The binder, a nanobody, covers a patch of NAD(P)H-hydrate dehydratase from Thermoplasmata made up of a short strand, its flanking loops and neighbouring helices. Every structure and every effect on binding described here is computed, not measured.

Target sequence: MEALKNLDCCGNVVFTPHAGEFKKLTGIKLPNDLEKRKEIVRKEAEKRNAVILLKGAIDIISDGKHIKLNRIHNEAMTVGGTGDVLAGIAVALLSKGIKPFNSACMAAFINGMAGNMAFEEKSYGMLASDIIEKIPEVIKEYVE

Starting nanobody: EVQLVESGGGLVQAGGSLRLSCVASGITVEFSKLAWYRQPPGNERDWVATILMKKTKYADSVKGRFTVSRDNAKNTLYLQMNSLEPEDTATYYCWDSDMRIWGQGTLVTVSS

Backbone model:
């Protein structure tokens, strides 16, 4: 589990678990139903006064009050290191003073869009480093 | 509860302008892939415009006349419609592609 819990600024904690890590963190085995998963993630984020970015086929991001789903990514993003890229983007955004919920949402978007650009070039042969190479292009086209 | 609520529809003469609003709750408009669709009477819903982060896209039939924007502080999506034509008559819907939810719609009627 990539836990970003040590960005210490008044509730500045972002957890980025996949389902197995979520179970270790919370003791809860997530159901398959999307509506139930959304509410469980929201409640656990609220309880912990933290942002949770649950990674999966559909990413679920909540700060306890808001929910954001991220569908922008692909199946090839299961290769080793893709979770580290996501966490790295989130840490970089937090270090710039961007609020935790916004940082998680932006990180999921940037990582997923960069992954889709890499997939267009290398299909299932893509690596986490290919995602990193596309991040500047995503920022230029969508963020700036 | 996650909701999208449209408003601002009404009757307007051809050549006129309207601004539609879509107020969101339970989500944030800032990072959502949001769109406007419209359903002319007796027809299917047609795509009008999409906004994702800073990028906007428009259907050819509305380019140059309609502008999509958002106000993150009010958590609201807008559609500014200028130079309206009778063919723009439709119920306009707000759509969140990520959450896969529709608003209830707001009726726009453009008279000649």
């Amino acid at each position: 589990m990539e836990a970003l819990k040590n960005l210490d600024c008044c509730g500045n904690v972002v957890f980025t678990p996949h389902a197995g890590e979520f179970k270790k963190l919370t003791g809860i085995k997530l159901p398959n139903d999307l509506e139930k998963r959304k509410e469980i993630v929201r409640k656990e984020a609220e309880k912990r006064n933290a942002v949770i970015l649950l990674k999966g086929a559909i990413d679920i991001i909540s700060d306890g009050k808001h929910i954001k789903l991220n569908r922008i990514h692909n199946e090839a993003m299961t290769v080793g290191g893709t979770g580290d890229v996501l966490a790295g983007i989130a840490v970089a955004l937090l270090s710039k003073g961007i609020k935790p919920f916004n940082s998680a949402c932006m990180a999921a978007f940037i990582n997923g869009m960069a992954g889709n650009m890499a997939f267009e070039e290398k299909s299932y042969g893509m690596l986490a480093s290919d995602i990193i190479e596309k991040i500047p292009e995503v920022i230029k086209e969508y963020v700036e | 509860e996650v909701q999208l609520v449209e408003s601002g529809g009404g009757l307007v003469q051809a050549g006129g302008s309207l601004r539609l609003s879509c107020v969101a709750s339970g989500i944030t408009v800032e990072f959502s892939k949001l769109a406007w669709y419209r359903q002319p009477p007796g027809n299917e819903r047609d795509w009008v415009a999409t906004i994702l982060m800073k990028k906007t896209k428009y259907a050819d039939s509305v380019k140059g006349r309609f502008t999509v924007s958002r106000d993150n502080a009010k958590n609201t999506l807008y559609l500014q419609m200028n130079s309206l034509e009778p063919e723009d008559t439709a119920t306009y819907y707000c759509w969140d592609s990520d959450m896969r939810i529709w608003g209830q719609g707001t009726l726009v009627t453009v008279s000649s």

Residues are numbered sequentially along each chain, not by an antibody scheme. All substitutions are in the binder, and each design is built from and compared with the running best.

## Design 1: position 52

What does L52F do in CDR2? The modelled interface is essentially unchanged. Like the leucine, the new ring rests against the target's Phe109, so the extra bulk brings no evident gain.

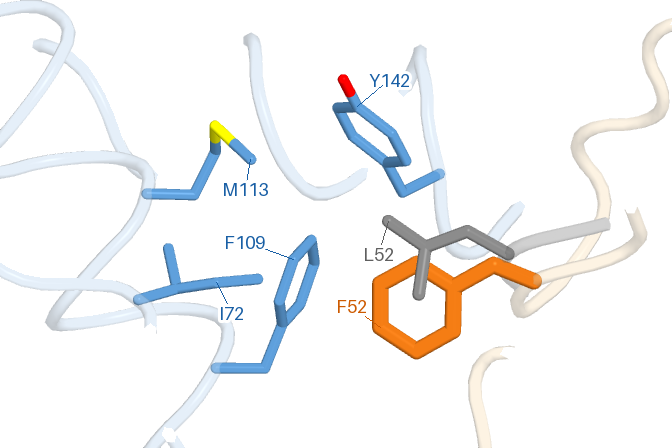
L52F near the target's Phe109 and Tyr142, with the old side chain gray, the new one orange and target residues blue. Dashes in these pictures mark polar contacts in a single prediction; a bond that most other predictions lack is treated as absent in the text.

## Design 2: CDR2 and CDR3

How do L52R, M99L and R100W fare together? The modelled interface deteriorates sharply, and no reliable binding pose emerges. Originally, Leu52 meets the target's Phe109, Met99 meets Ile67 and Leu69, and Arg100 lies against Arg71. Placing a charge beside Phe109 may be costly, but no substitution can be singled out.

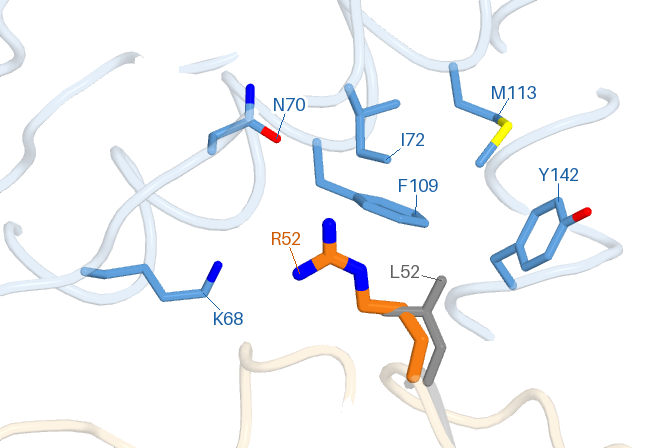
L52R beside the target's Ile72 and Phe109.

## Design 3: position 28

Does T28Y in CDR1 make a difference? The modelled interface holds about level. Tyrosine keeps the threonine's contact with the target's Phe101 and also leans on and hydrogen-bonds to His66, yet these additions bring no clear benefit.

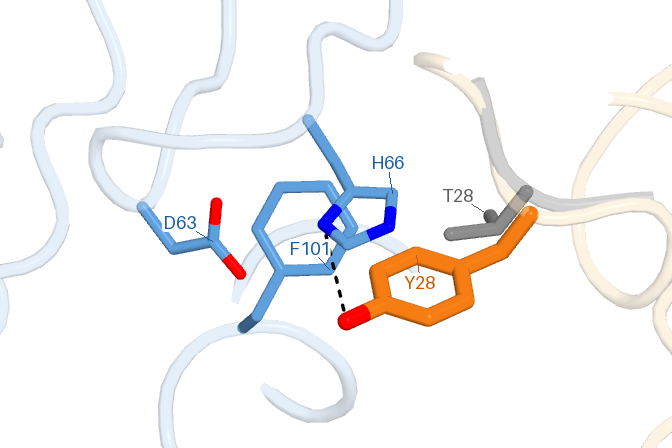
T28Y with the target's His66 and Phe101.

## Design 4: CDR1 and CDR3

What follows from G26A, T28I and D98A? A large deterioration of the modelled interface, with the binder's placement left uncertain. Beforehand, Gly26 makes a backbone hydrogen bond to the target's Ile67, Thr28 touches Phe101, and Asp98 forms a salt bridge with Lys68. Alanine cannot make that bridge, which may be part of the cost.

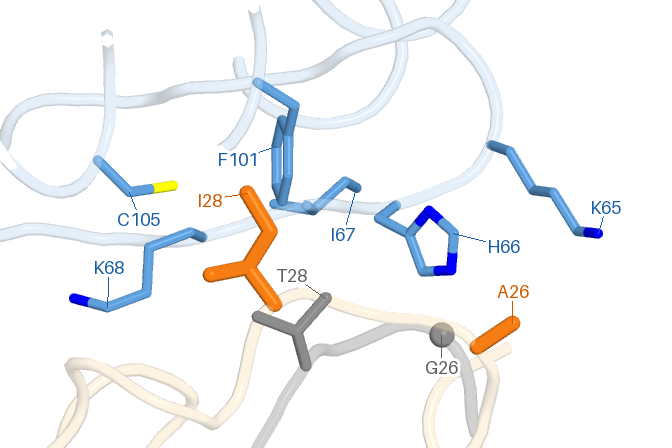
T28I and G26A, laid onto the earlier pose, near the target's Ile67 and Phe101.

## Design 5: position 31

What happens with F31R? The modelled interface deteriorates greatly and has no dependable pose. Phe31, in CDR1, lies against Asn102, Cys105 and Met106 on a target helix. This largely nonpolar spot probably suits an aromatic ring much better than a flexible, charged chain.

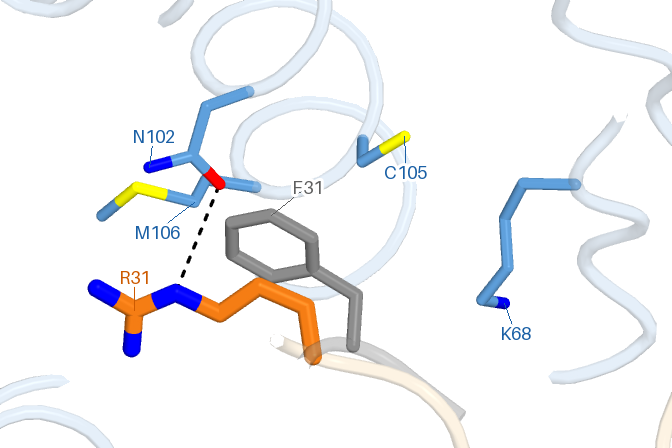
F31R by the target's Asn102, Cys105 and Met106.

## Design 6: positions 32, 98 and 100

How does the combination of S32M, D98Y and R100F perform? The modelled interface deteriorates severely, leaving no trustworthy pose. Ser32 starts out grazing the target's Lys68, Asp98 pairs with that lysine, and Arg100 sits by Arg71. Greasier side chains may be a poor match for this positive patch, though their separate effects are unknown.

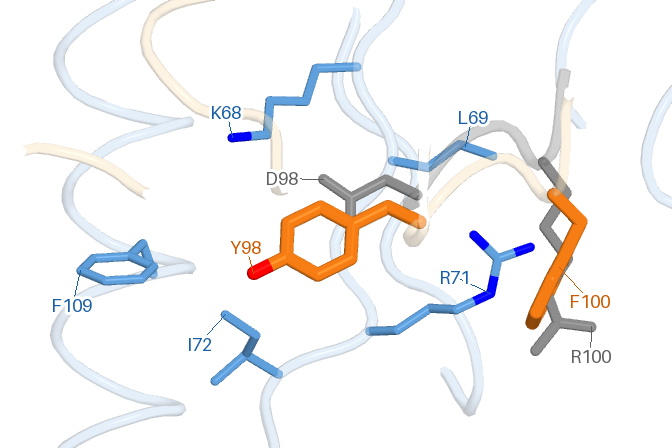
D98Y and R100F near the target's Lys68 and Arg71.

## Design 7: position 98

What does D98R do alone? It makes the modelled interface deteriorate steeply, and the pose becomes uncertain. Besides its bridge to the target's Lys68, Asp98 touches Leu69 and makes a backbone hydrogen bond with Arg71. Reversing its charge probably turns attraction into repulsion.

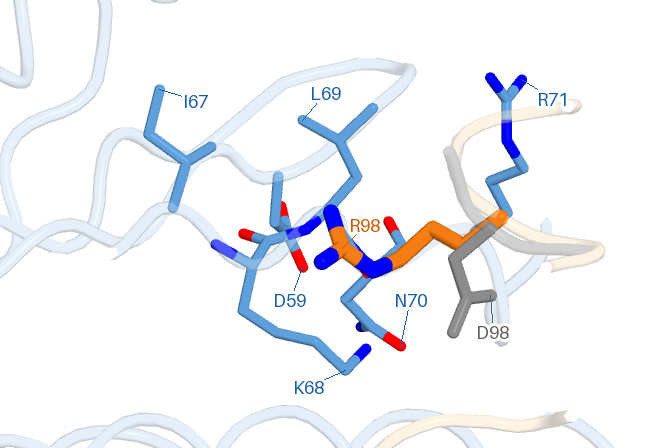
D98R, laid onto the earlier pose, near the target's Lys68 and Arg71.

## Design 8: positions 26 and 55

What comes of pairing G26I with K55I? The modelled interface stays much the same. Ile26 loses the backbone bond to the target's Ile67 and only skims that region. Ile55 keeps contact with Tyr142 but gives up the lysine's salt bridge to Glu141. The contacts do not explain why these losses cost so little.

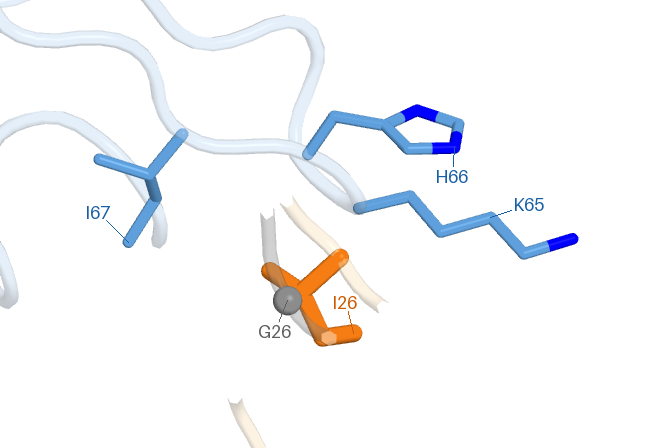
G26I beside the target's Lys65, His66 and Ile67.

## Design 9: positions 26, 27 and 98

Where do G26P, I27W and D98N lead? To no appreciable change in the modelled interface. Proline cannot donate a backbone hydrogen bond, and the link to the target's Ile67 disappears, while Trp27 makes only glancing contact, as the isoleucine does. Asn98 trades the salt bridge for a hydrogen bond to the backbone of Leu69. The binder's Thr28 and Ser32 gain hydrogen bonds to Lys68, perhaps offsetting these and other losses.

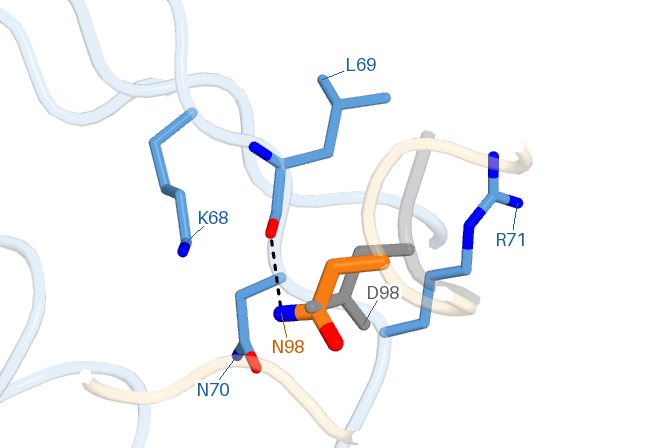
D98N with the target's Lys68, Leu69 and Arg71.

## Design 10: position 32

What is the effect of S32E? The modelled interface improves, making this the running best. Where serine scarcely reaches the target's Lys68, the longer, negative glutamate lies along it and forms a salt bridge, the likely source of the gain. The binder's Phe31 also gains a backbone hydrogen bond to Lys68 and Met53 reaches Met106, although Asp98 loses touch with Leu69.

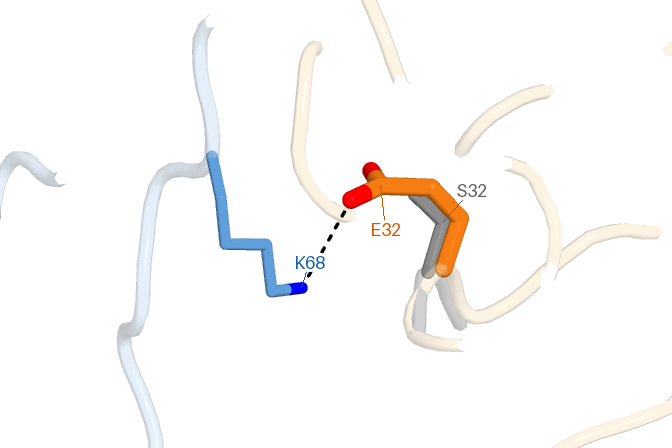
S32E next to the target's Lys68.

## Design 11: positions 28 and 97

What do T28V and S97Y bring? The modelled interface improves, and both are carried forward. In the Glu32 design, Thr28 only brushes the target's His66 and Phe101, whereas the similarly shaped but nonpolar valine nestles against both. Tyr97, like the serine, hardly reaches Arg71. The contacts point toward valine, but neither substitution is tested alone.

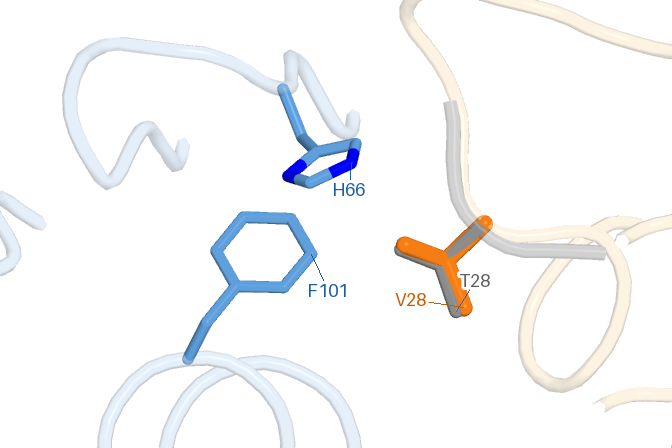
T28V with the target's His66 and Phe101.

## Design 12: positions 26 and 52

How do G26F and L52F behave together? The modelled interface deteriorates markedly. Phe26 retains the backbone bond to the target's Ile67, and Phe52 touches Ile72 as well as Phe109, while the binder's Met53 loses Met106. These small shifts hardly explain the drop. L52F is neutral in the starting design, which casts suspicion on G26F without proving it responsible.

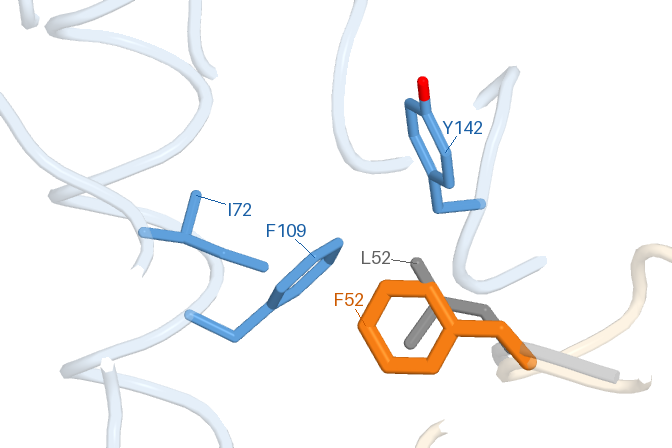
L52F among the target's Ile72, Phe109 and Tyr142.

## Design 13: position 98

What results from D98F? The modelled interface deteriorates heavily. The ring settles against the target's Lys68 and Ile72, and the backbone bond to Arg71 survives, but the salt bridge is gone. Nonpolar contact apparently cannot replace a polar partner here.

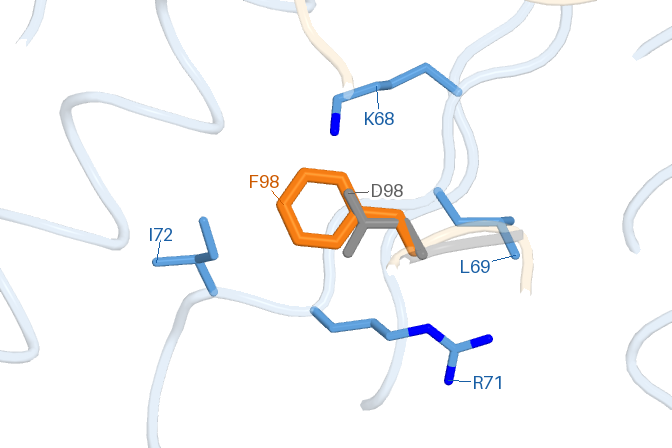
D98F by the target's Lys68, Arg71 and Ile72.

## Design 14: positions 57, 58 and 99

What changes with K57N, Y58S and M99I? The modelled interface improves, and all three join the running best. Positions 57 and 58 in CDR2 have no lasting contact with the target before or after. Ile99 keeps the methionine's contact with the target's Leu69 but loses Ile67. The contacts leave the gain unexplained, and the credit cannot be divided.

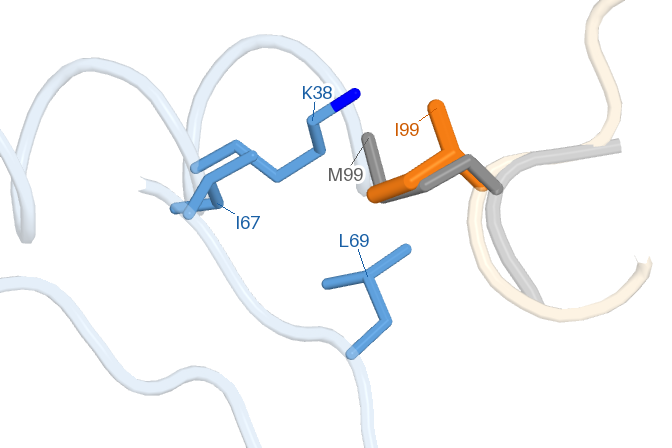
M99I near the target's Ile67 and Leu69.

## Design 15: positions 32 and 98

What do E32L and D98S do jointly? The modelled interface deteriorates drastically, and no credible pose remains. Glu32 and Asp98 both form salt bridges with the target's Lys68. Neither leucine nor serine can do so, which probably removes a central anchor.

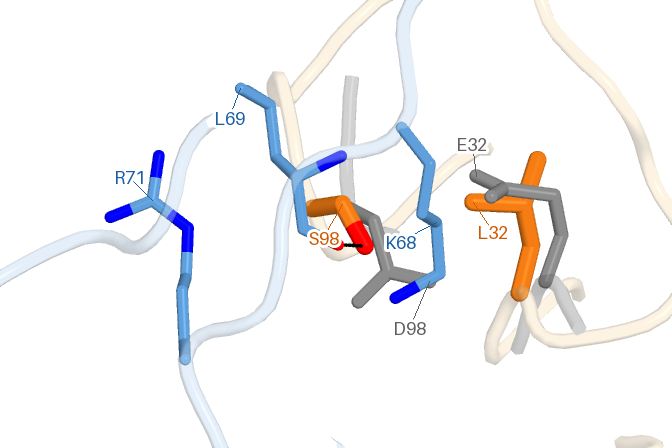
D98S and E32L around the target's Lys68.

## Design 16: position 26

How does G26I fare by itself? The modelled interface plainly deteriorates. Isoleucine keeps the backbone bond to the target's Ile67 and adds contact with His66 and Ile67, so lost contacts are not the explanation. The same substitution is tolerated alongside K55I in the starting design, suggesting that context matters.

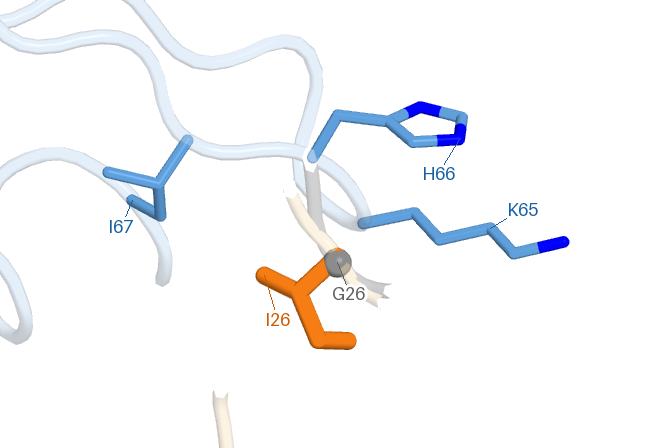
G26I against the target's His66 and Ile67.

## Design 17: positions 31, 97 and 98

What is the outcome of F31Y, Y97V and D98W? A major deterioration of the modelled interface, with no settled pose. Tyr31 would add a hydroxyl near the target's Cys105 and Met106, Val97 replaces a residue only marginally touching Arg71, and Trp98 cannot bridge to Lys68. The last echoes D98F, though the others may contribute.

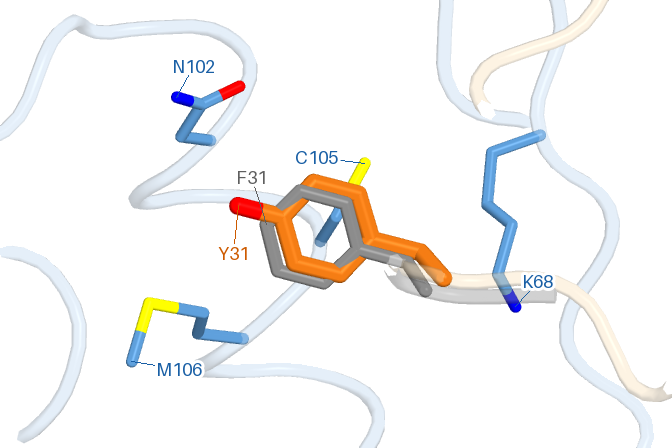
F31Y near the target's Asn102, Cys105 and Met106.

## Design 18: position 26

What does G26S do? The modelled interface deteriorates substantially. Serine loses the backbone bond to the target's Ile67, and new contacts elsewhere with Lys68 and Ile72 do not compensate. That bond cannot be the whole story, since designs 8 and 9 lose it without clear harm. Glycine's flexibility may matter more once the surrounding loop has changed.

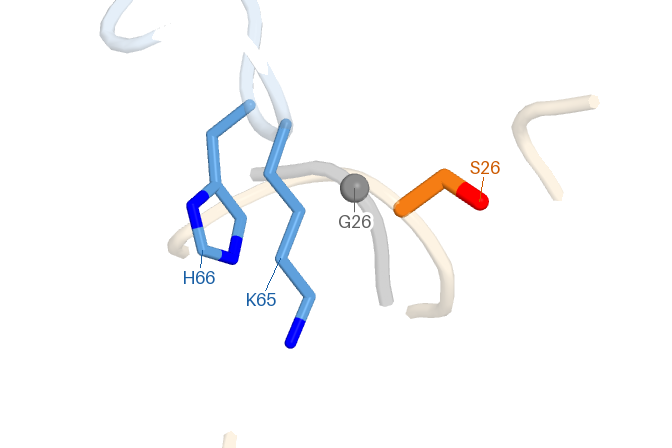
G26S beside the target's Lys65 and His66.

## What the target favors

Design 14 is the best overall, carrying T28V, S32E, K57N, Y58S, S97Y and M99I. Its interface is confidently predicted and far better than that of the starting design.

Its sequence: EVQLVESGGGLVQAGGSLRLSCVASGIVVEFEKLAWYRQPPGNERDWVATILMKKTNSADSVKGRFTVSRDNAKNTLYLQMNSLEPEDTATYYCWDYDIRIWGQGTLVTVSS

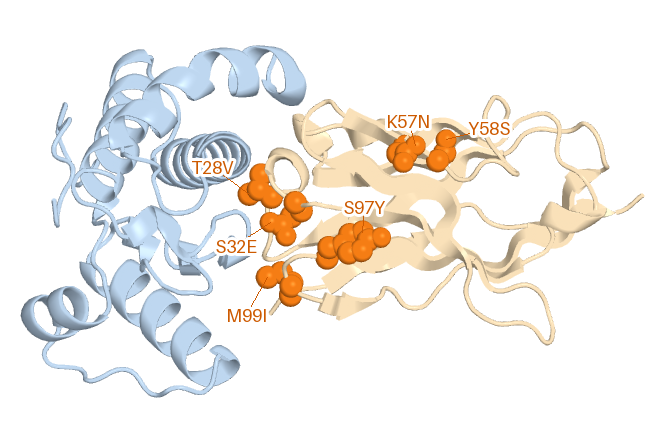
The whole final complex, target pale blue and binder pale orange, with side chains that differ from the start as orange spheres.

The predictions favor acidic side chains at binder positions 32 and 98, both pairing with the target's Lys68. Asparagine at 98 is tolerated in one combination, but arginine and phenylalanine there are each very costly.

Around this charged centre, the modelled interface relies on nonpolar contact: Phe31 against the target's Cys105 and Met106, Val28 against His66 and Phe101, Leu52 and Met53 against Phe109, and Ile99 against Leu69. The binder's Lys54 hydrogen-bonds to the backbone at the target's C-terminal end, and Lys55 pairs with Glu141, though that bridge appears dispensable in one combination.

The predictions also favor keeping Gly26, whose backbone bonds to the target's Ile67. They argue against arginine at 31, against stripping Lys68 of its acidic partners, and against adding bulk merely to gain contacts.